# Mutating a nanobody against a MerR-type helix-turn-helix protein

The starting design was a 119-residue nanobody, modelled with all three CDR loops against its target, an HTH merR-type domain-containing protein from unclassified Candidatus Omnitrophota.

Target sequence: MDDNLVSIEQLAKMLGVSTATINYYTNLGLFKVTDRRGNARLYQKDIAKKLHEQIRQLRKQGYSLRVIQERLDKGYSI

Starting nanobody: QVQLQESGGGLVQAGGSLRLSCAASGTILALNAIGWYRQAPGKQREWVAGISFSDTIKYADFVKGRFTISRDNAKNTVFLQMNSLKPEDTAVYYCNRYSVADRSAREPWGKGTQVTVSS

Structure prediction before any mutation:
């Protein structure tokens, strides 16, 4: 059941962002590498897609990415 | 509606091991801070271990290195590996979303999974 695992390039295409944006979100701890196959880093697409939409909504409200990450870490639902 | 289901409990001799599982529906566990709690007969429920969104892990002092919490995002599951079990670990174990600041549970409690450690 691996239909939910996607590469960084596939994820970028799905979300309409650059791979640089995916890397940036990964480095901030917002996106997580879920699995690896050989050298390819894989993301769980349903997790990343849901989180991306939540990030977009909070960004519209004026929250920075840093504050969004901190809220998630404190256990708030977003 | 968020529903969390605990499994993996059982009867084990002192010094033995068990692995508990926390599976969820209605939420993605990877987006949440998840904690394990336990309640022995006649005692208040107490926090055992937690894993934050960023995978920061904390344990109650009584764990003393015997338990390990982990997360498998692909399976939407959180685990509690319990080693070197003692009779005083006998309790019903629960998982829940929790507030990292005060370790309070954020959802209704599930049925839990019974862990019984014989001497």
């Amino acid at each position: 059941m691996d239909d939910n695992l996607v590469s960084i390039e596939q994820l970028a295409k799905m979300l309409g962002v650059s791979t640089a944006t995916i890397n940036y979100y990964t480095n901030l701890g917002l996106f997580k590498v879920t699995d690896r196959r050989g050298n390819a880093r894989l993301y769980q697409k349903d997790i990343a897609k849901k989180l991306h939409e939540q990030i977009r909504q909070l960004r519209k409200q004026g929250y920075s990415l840093r504050v969004i990450q901190e809220r998630l870490d404190k256990g708030y639902s977003i | 509606q968020v529903q969390l289901q605990e499994s993996g409990g059982g009867l084990v001799q002192a010094g033995g091991s068990l692995r508990l599982s926390c599976a969820a529906s209605g939420t993605i566990l990877a987006l949440n801070a998840i904690g394990w709690y336990r309640q022995a007969p006649g005692k208040q429920r107490e926090w055992v271990a937690g894993i934050s969104f960023s995978d920061t892990i904390k344990y109650a002092d009584f764990v003393k290195g015997r338990f390990t919490i982990s997360r498998d995002n692909a399976k939407n599951t959180v685990f509690l590996q319990m080693n070197s079990l003692k009779p005083e670990d006998t309790a019903v174990y629960y998982c829940n979303r929790y507030s990292v600041a005060d370790r309070s549970a954020r959802e209704p409690w599930g049925k839990g999974t019974q862990v019984t450690v014989s001497s």

Numbering runs sequentially along each chain, without an antibody scheme. All structures and effects here were computed, and none was confirmed by experiment.

In CDR1, Ile28, Ala30 and Leu31 lay against a target helix bearing Ile47, Lys50 and Leu51. In CDR2, Phe53 sat among target Leu30, Lys32, Leu51 and Leu72, Ser52 and Ser54 hydrogen-bonded to target Asp73, and Asp55 formed a salt bridge with target Lys32. CDR3 met the target's C-terminal stretch, Lys74 to Ser77, through Arg97, Val100 and Arg106.

Each design was built on and compared with the reference, meaning the best design up to that point.

## CDR2 and CDR3 at the target's C-terminal end

F53M+R97F+Y98D was predicted to be severely damaging. The model could not place this nanobody reliably, so there were no new contacts to read. The mutations removed the Phe53 ring from its largely hydrophobic site, took away the Arg97 side chain that bonded to target Ser77, and put a charge where Tyr98 had grazed target Lys74 and Gly75. Any of these could have been responsible.

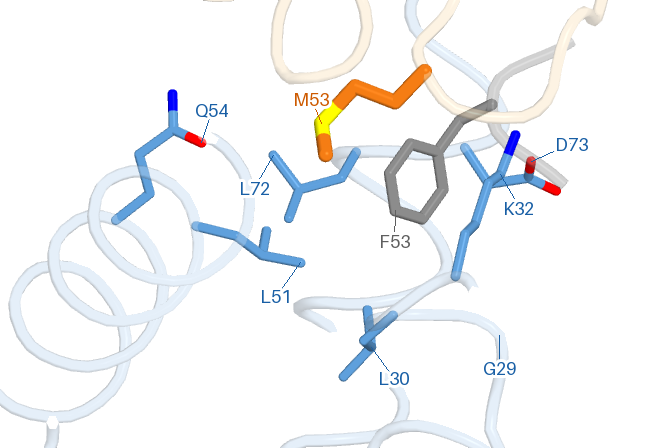
F53M near target Leu30, Lys32, Leu51 and Leu72, with the old side chain gray, the new one orange and target residues blue. Only one of the repeated predictions is pictured each time, with dashes for its possible hydrogen bonds; a bond that most other predictions lack is treated as absent in the text.

R97K+Y98M+S99N, all in CDR3, also came out as strongly damaging, with no dependable pose. Lysine keeps arginine's charge but has less reach and fewer hydrogen-bond donors, which may have mattered at target Ser77. Tyr98 and Ser99 had only skimmed the target, although their effects could not be separated from that of Lys97.

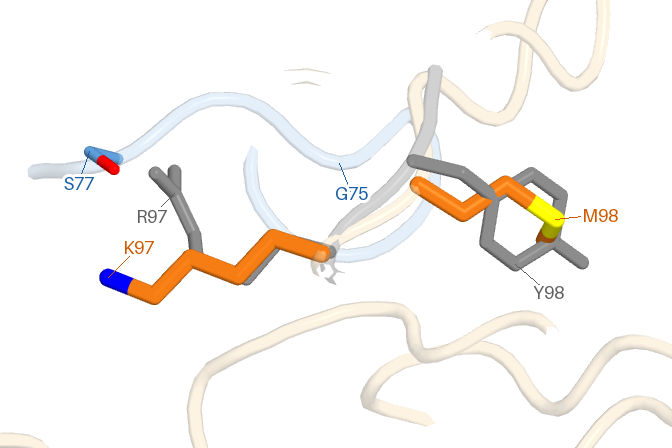
Y98M and R97K with target Gly75 and Ser77, the variant laid onto the earlier pose.

For S52T+Y98Q+V100P, the prediction was again heavy damage and an unresolved pose. Val100 had rested on target Lys74 and shared a backbone hydrogen bond with it. Proline has no backbone NH and restricts the loop, making it a plausible culprit. However, Tyr98 changed too, as did Ser52, a partner of target Asp73.

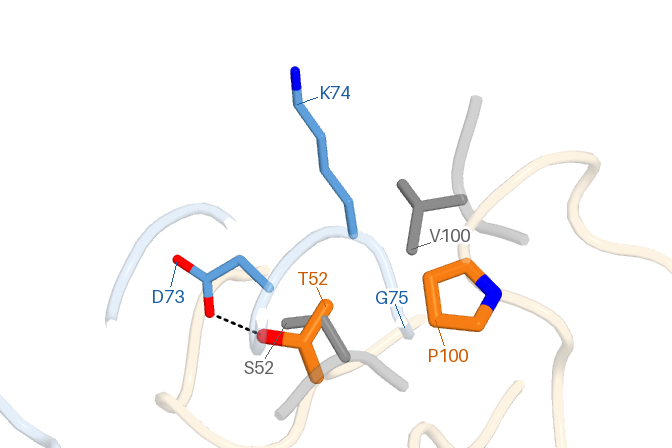
V100P and S52T beside target Asp73, Lys74 and Gly75.

## CDR1 on the Ile47 helix, and CDR3 beside Tyr76

I28D alone was predicted to be highly damaging. Ile28 had leaned on target Ile47 and Lys50, and with aspartate no convincing pose remained. A carboxylate is costly to bury against a hydrophobic side chain, and target Asp46 was close enough that repulsion may have added to the cost.

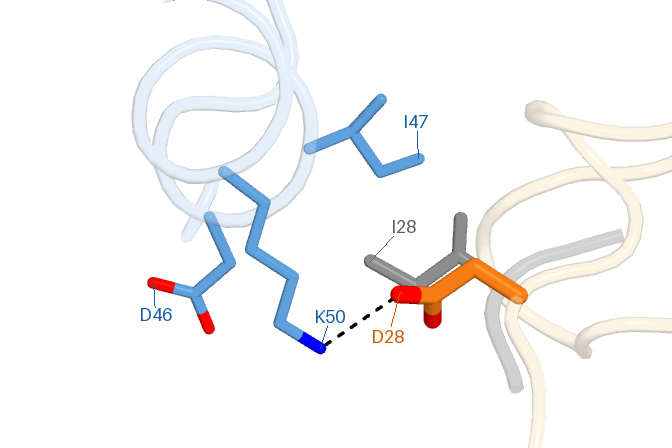
I28D beside target Asp46, Ile47 and Lys50.

A30G+I57T+S99L was predicted to be strongly advantageous and became the reference. In CDR3, Ser99 had only brushed target Lys74, whereas Leu99 packed against target Gly75 and Tyr76. Gly30 gave up most of alanine's contact with target Ile47, but its neighbours gained: Ile28 reached target Asp46, and Leu31 added target Ile47 and Lys50. Position 57 in CDR2 had no stable contact either way. Leucine's extra nonpolar surface and a closer fit of CDR1 were both reasonable explanations, but no mutation was tested alone.

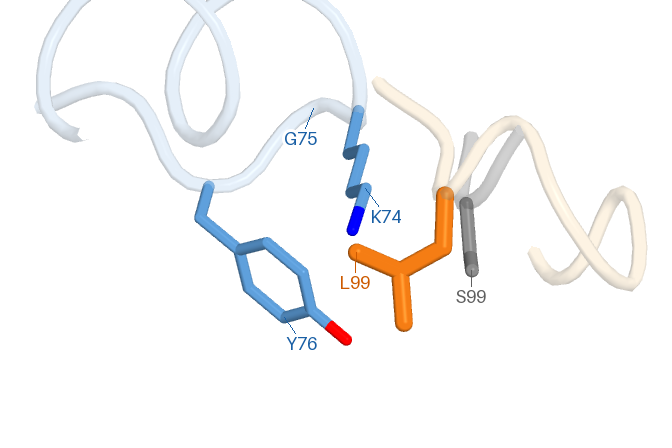
S99L next to target Lys74, Gly75 and Tyr76.

I28L gave a clear predicted advantage and was carried forward. Leu28 retained target Asp46 and Ile47 while losing target Lys50, so the contacts did not explain the gain. Leucine branches farther from the backbone than isoleucine, and that shape may have fitted the helix better.

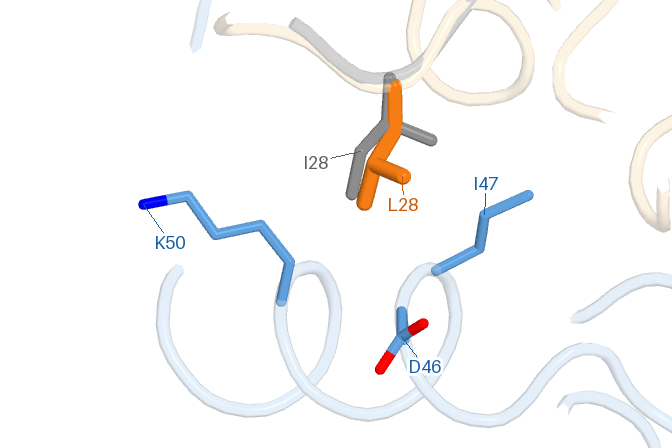
I28L against target Asp46, Ile47 and Lys50.

## Around target Asp73

S54P+Y98S+L99F proved very damaging in the prediction, and the nanobody had no well-defined placement. Ser54 had held target Asp73 through both its backbone and its side chain, and proline can donate a hydrogen bond from neither. That was a likely cost, though the smaller residue at 98 and the bulkier one at 99 could also have disturbed CDR3.

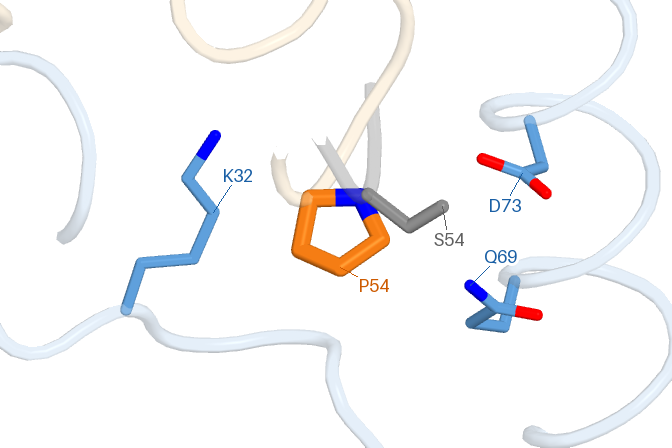
S54P with target Lys32, Gln69 and Asp73, the variant laid onto the earlier pose.

S52R was predicted to be advantageous and joined the reference. Serine's hydrogen bond to target Asp73 gave way to a salt bridge, and the longer side chain also packed against that residue. Charge pairing with this acidic site probably accounted for the gain.

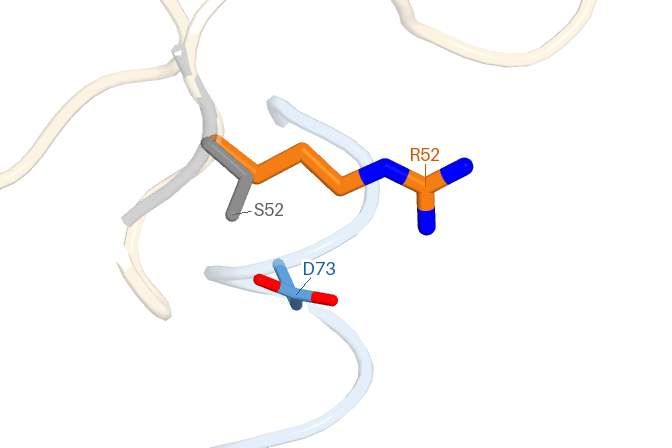
S52R beside target Asp73.

The model rated F53Y+S54T+L99I as strongly damaging, conservative as each mutation was. Tyr53 gained a hydrogen bond to the backbone of target Leu30 but lost target Leu51. Thr54 kept a hydrogen bond to target Asp73 and packed on it, but lacked serine's backbone bond. Ile99 touched the same residues as leucine. Elsewhere, Leu31 also lost target Leu51, and Arg106 lost a bond to target Ser77. Poorer coverage of that leucine may have contributed, though the blame could not be assigned to one mutation.

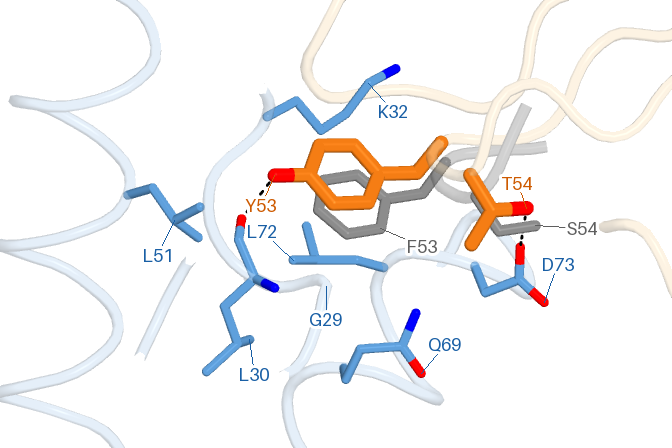
F53Y and S54T among target Leu30, Lys32, Leu51, Leu72 and Asp73.

## CDR1 and the Phe53 site

A large predicted loss made L28S another damaging mutation. Ser28 still touched target Ile47 but no longer reached target Asp46. Framework Asn73 lost its contact with target Ile47, and Leu99 came off target Gly75. Taken with the aspartate result, this suggested that position 28 needed nonpolar bulk.

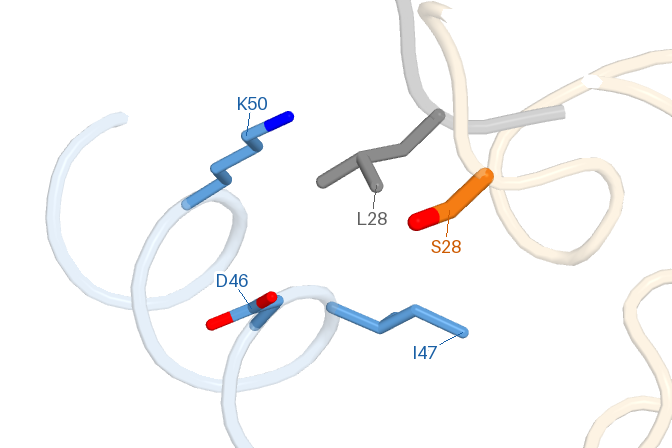
L28S near target Asp46, Ile47 and Lys50.

L31Y was predicted to be very damaging as well. Leu31 had covered target Ile47, Lys50 and Leu51. Tyrosine dropped Lys50, added target Phe31 and Lys32, and hydrogen-bonded to the backbone of target Leu30 and Lys32. Phe53 picked up target Gly29 and Asp73. In exchange, the Asp55 salt bridge disappeared, as did the contacts of Leu28 with target Asp46 and of framework Asn73 with target Ile47. The larger ring apparently made its new contacts at its neighbours' expense.

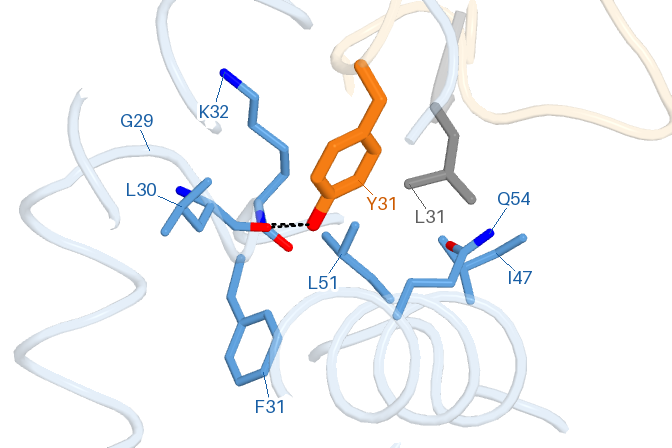
L31Y among target Leu30, Phe31, Lys32, Ile47 and Leu51.

With F53R, the predicted effect was severely damaging. Arg53 hydrogen-bonded to the backbone of target Gly29 and Leu30 and lay against target Leu72 and Asp73. Gone were phenylalanine's packing on target Leu30, Lys32 and Leu51 and its backbone bond to that lysine. The new polar bonds seemed a poor substitute for a ring between three leucines.

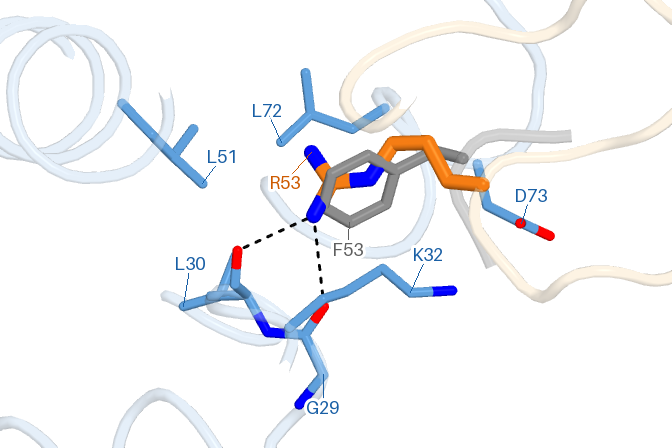
F53R with target Gly29, Leu30, Lys32, Leu51, Leu72 and Asp73.

N32H, in CDR1, was predicted to be advantageous and entered the reference. Neither asparagine nor histidine held a lasting contact with the target. Leu31 even lost target Ile47, and Arg106 lost its bonds to target Gly75 and Ser77. The contacts left this gain unexplained, although an effect on loop shape was possible.

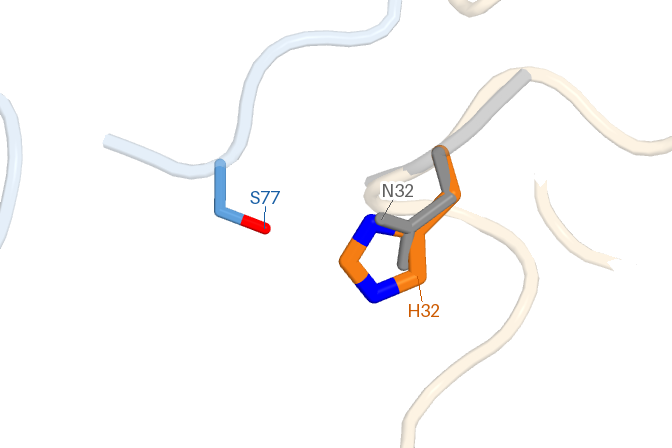
N32H with target Ser77.

F53R, repeated on the His32 reference, remained strongly damaging in the model. This time arginine bonded to target Gln69 and the Leu30 backbone, and of phenylalanine's four packing partners it kept only target Leu72. Framework Arg71 no longer sat close to the like charge of target Lys32, but any relief was evidently too small to offset the loss.

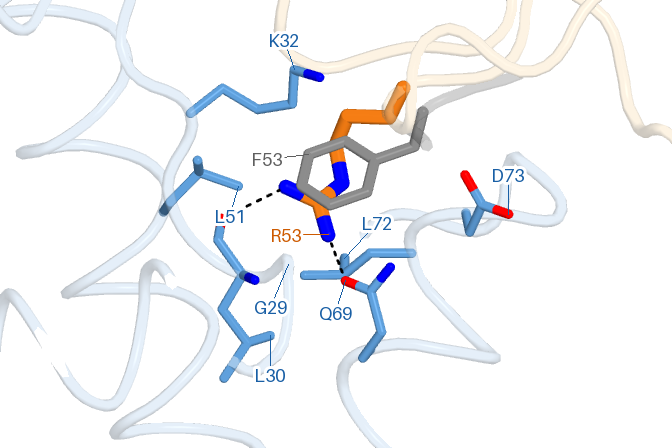
F53R with target Leu30, Lys32, Leu51, Gln69 and Leu72.

## Contacts across the three loops

R97D was predicted to be highly damaging. Arg97 in CDR3 had bonded to target Ser77 and the Gly75 backbone, while Asp97 made no persistent contact. The pose shifted, separating Leu99 from target Gly75 and framework Ala74 from target Asn4 and Leu5. Arginine's long, hydrogen-bond-donating side chain probably helped fix the nanobody's orientation, something a short carboxylate could not do.

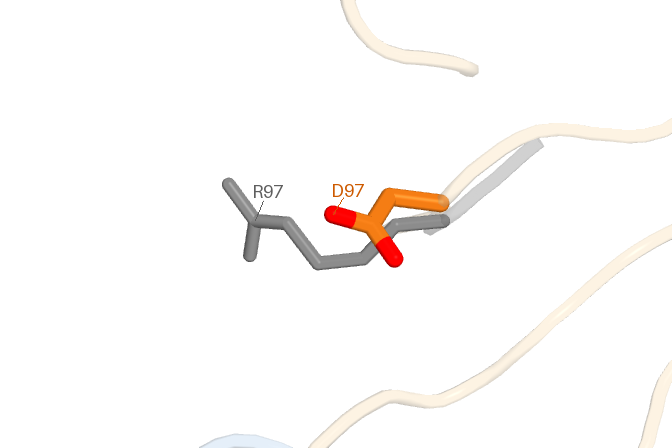
R97D, with the old binder laid onto the new pose and no target residue near enough to draw.

F53M+S54H+L99F was also rated very damaging, and no trustworthy pose emerged. It replaced the Phe53 ring with a flexible chain, swapped the small serine at target Asp73 for a bulky imidazole, and enlarged the residue against target Gly75 and Tyr76. With three contact sites altered together, their separate costs were unknown.

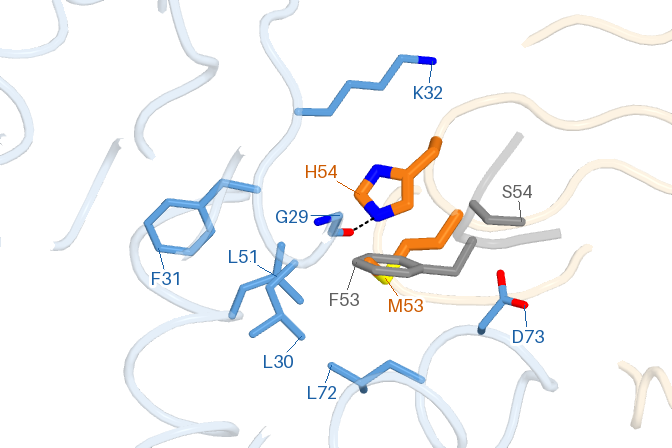
F53M and S54H near target Leu30, Lys32, Leu51, Leu72 and Asp73.

G30N+L31N+L99I likewise had a large damaging effect in the prediction, leaving the binding mode undetermined. Asn31 put a polar amide where leucine had covered target Lys50 and Leu51. Asn30 added a side chain where glycine had just skirted target Lys32 and Ile47, and Ile99 changed the branching next to target Tyr76. Lost hydrophobic packing at position 31 was a plausible but unproven cause.

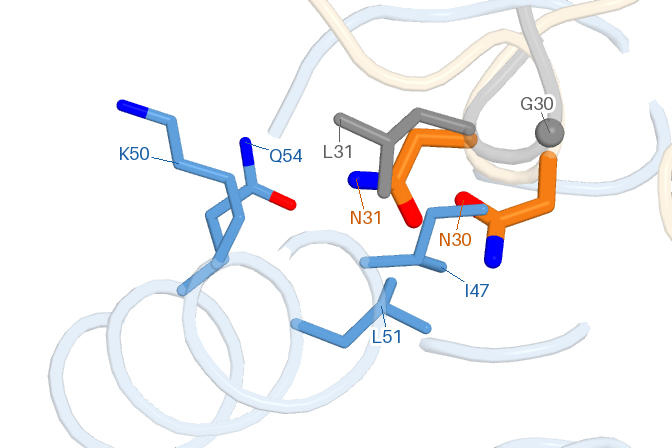
L31N and G30N beside target Ile47, Lys50, Leu51 and Gln54, the variant laid onto the earlier pose.

## What the predictions favor on this target

The best design overall carried I28L+A30G+N32H+S52R+I57T+S99L. It had a confidently modelled interface and was predicted to be far better than the start.

Final nanobody: QVQLQESGGGLVQAGGSLRLSCAASGTLLGLHAIGWYRQAPGKQREWVAGIRFSDTTKYADFVKGRFTISRDNAKNTVFLQMNSLKPEDTAVYYCNRYLVADRSAREPWGKGTQVTVSS

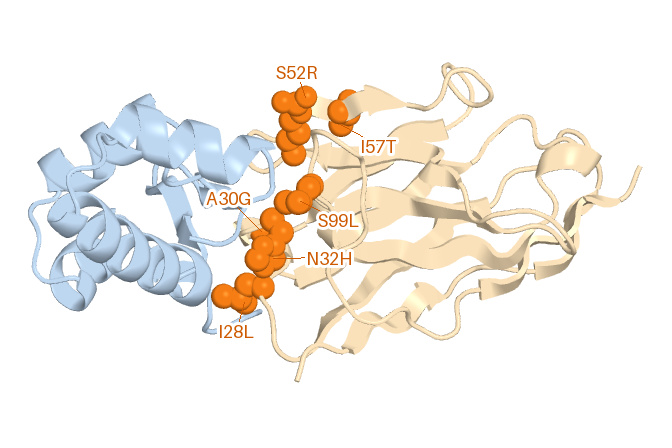
The final complex, with the target pale blue, the nanobody pale orange and side chains that differ from the start as orange spheres.

The predictions favored nonpolar side chains of the right size on the target's hydrophobic face: Leu28 at target Ile47, Leu31 at target Lys50 and Leu51, and Phe53 among target Leu30, Leu51 and Leu72. Leu99 against target Gly75 and Tyr76 fitted the same pattern, though it arrived together with Gly30 and Thr57.

Around that core, they favored Arg52 paired with target Asp73 and the long donor Arg97 at target Gly75 and Ser77. The best design also kept Ser54 on target Asp73, Asp55 on target Lys32 and the Val100 backbone bond to target Lys74, none of which was mutated alone. His32 helped without any steady contact.

The predictions argued against small polar or acidic residues at 28, tyrosine at 31, arginine at 53 and aspartate at 97. Prolines at 54 or 100 and replacements of Tyr98 appeared only in damaging combinations, so they warrant caution on weaker evidence. At positions 31 and 53, extra hydrogen bonds did not make up for disturbing the existing fit.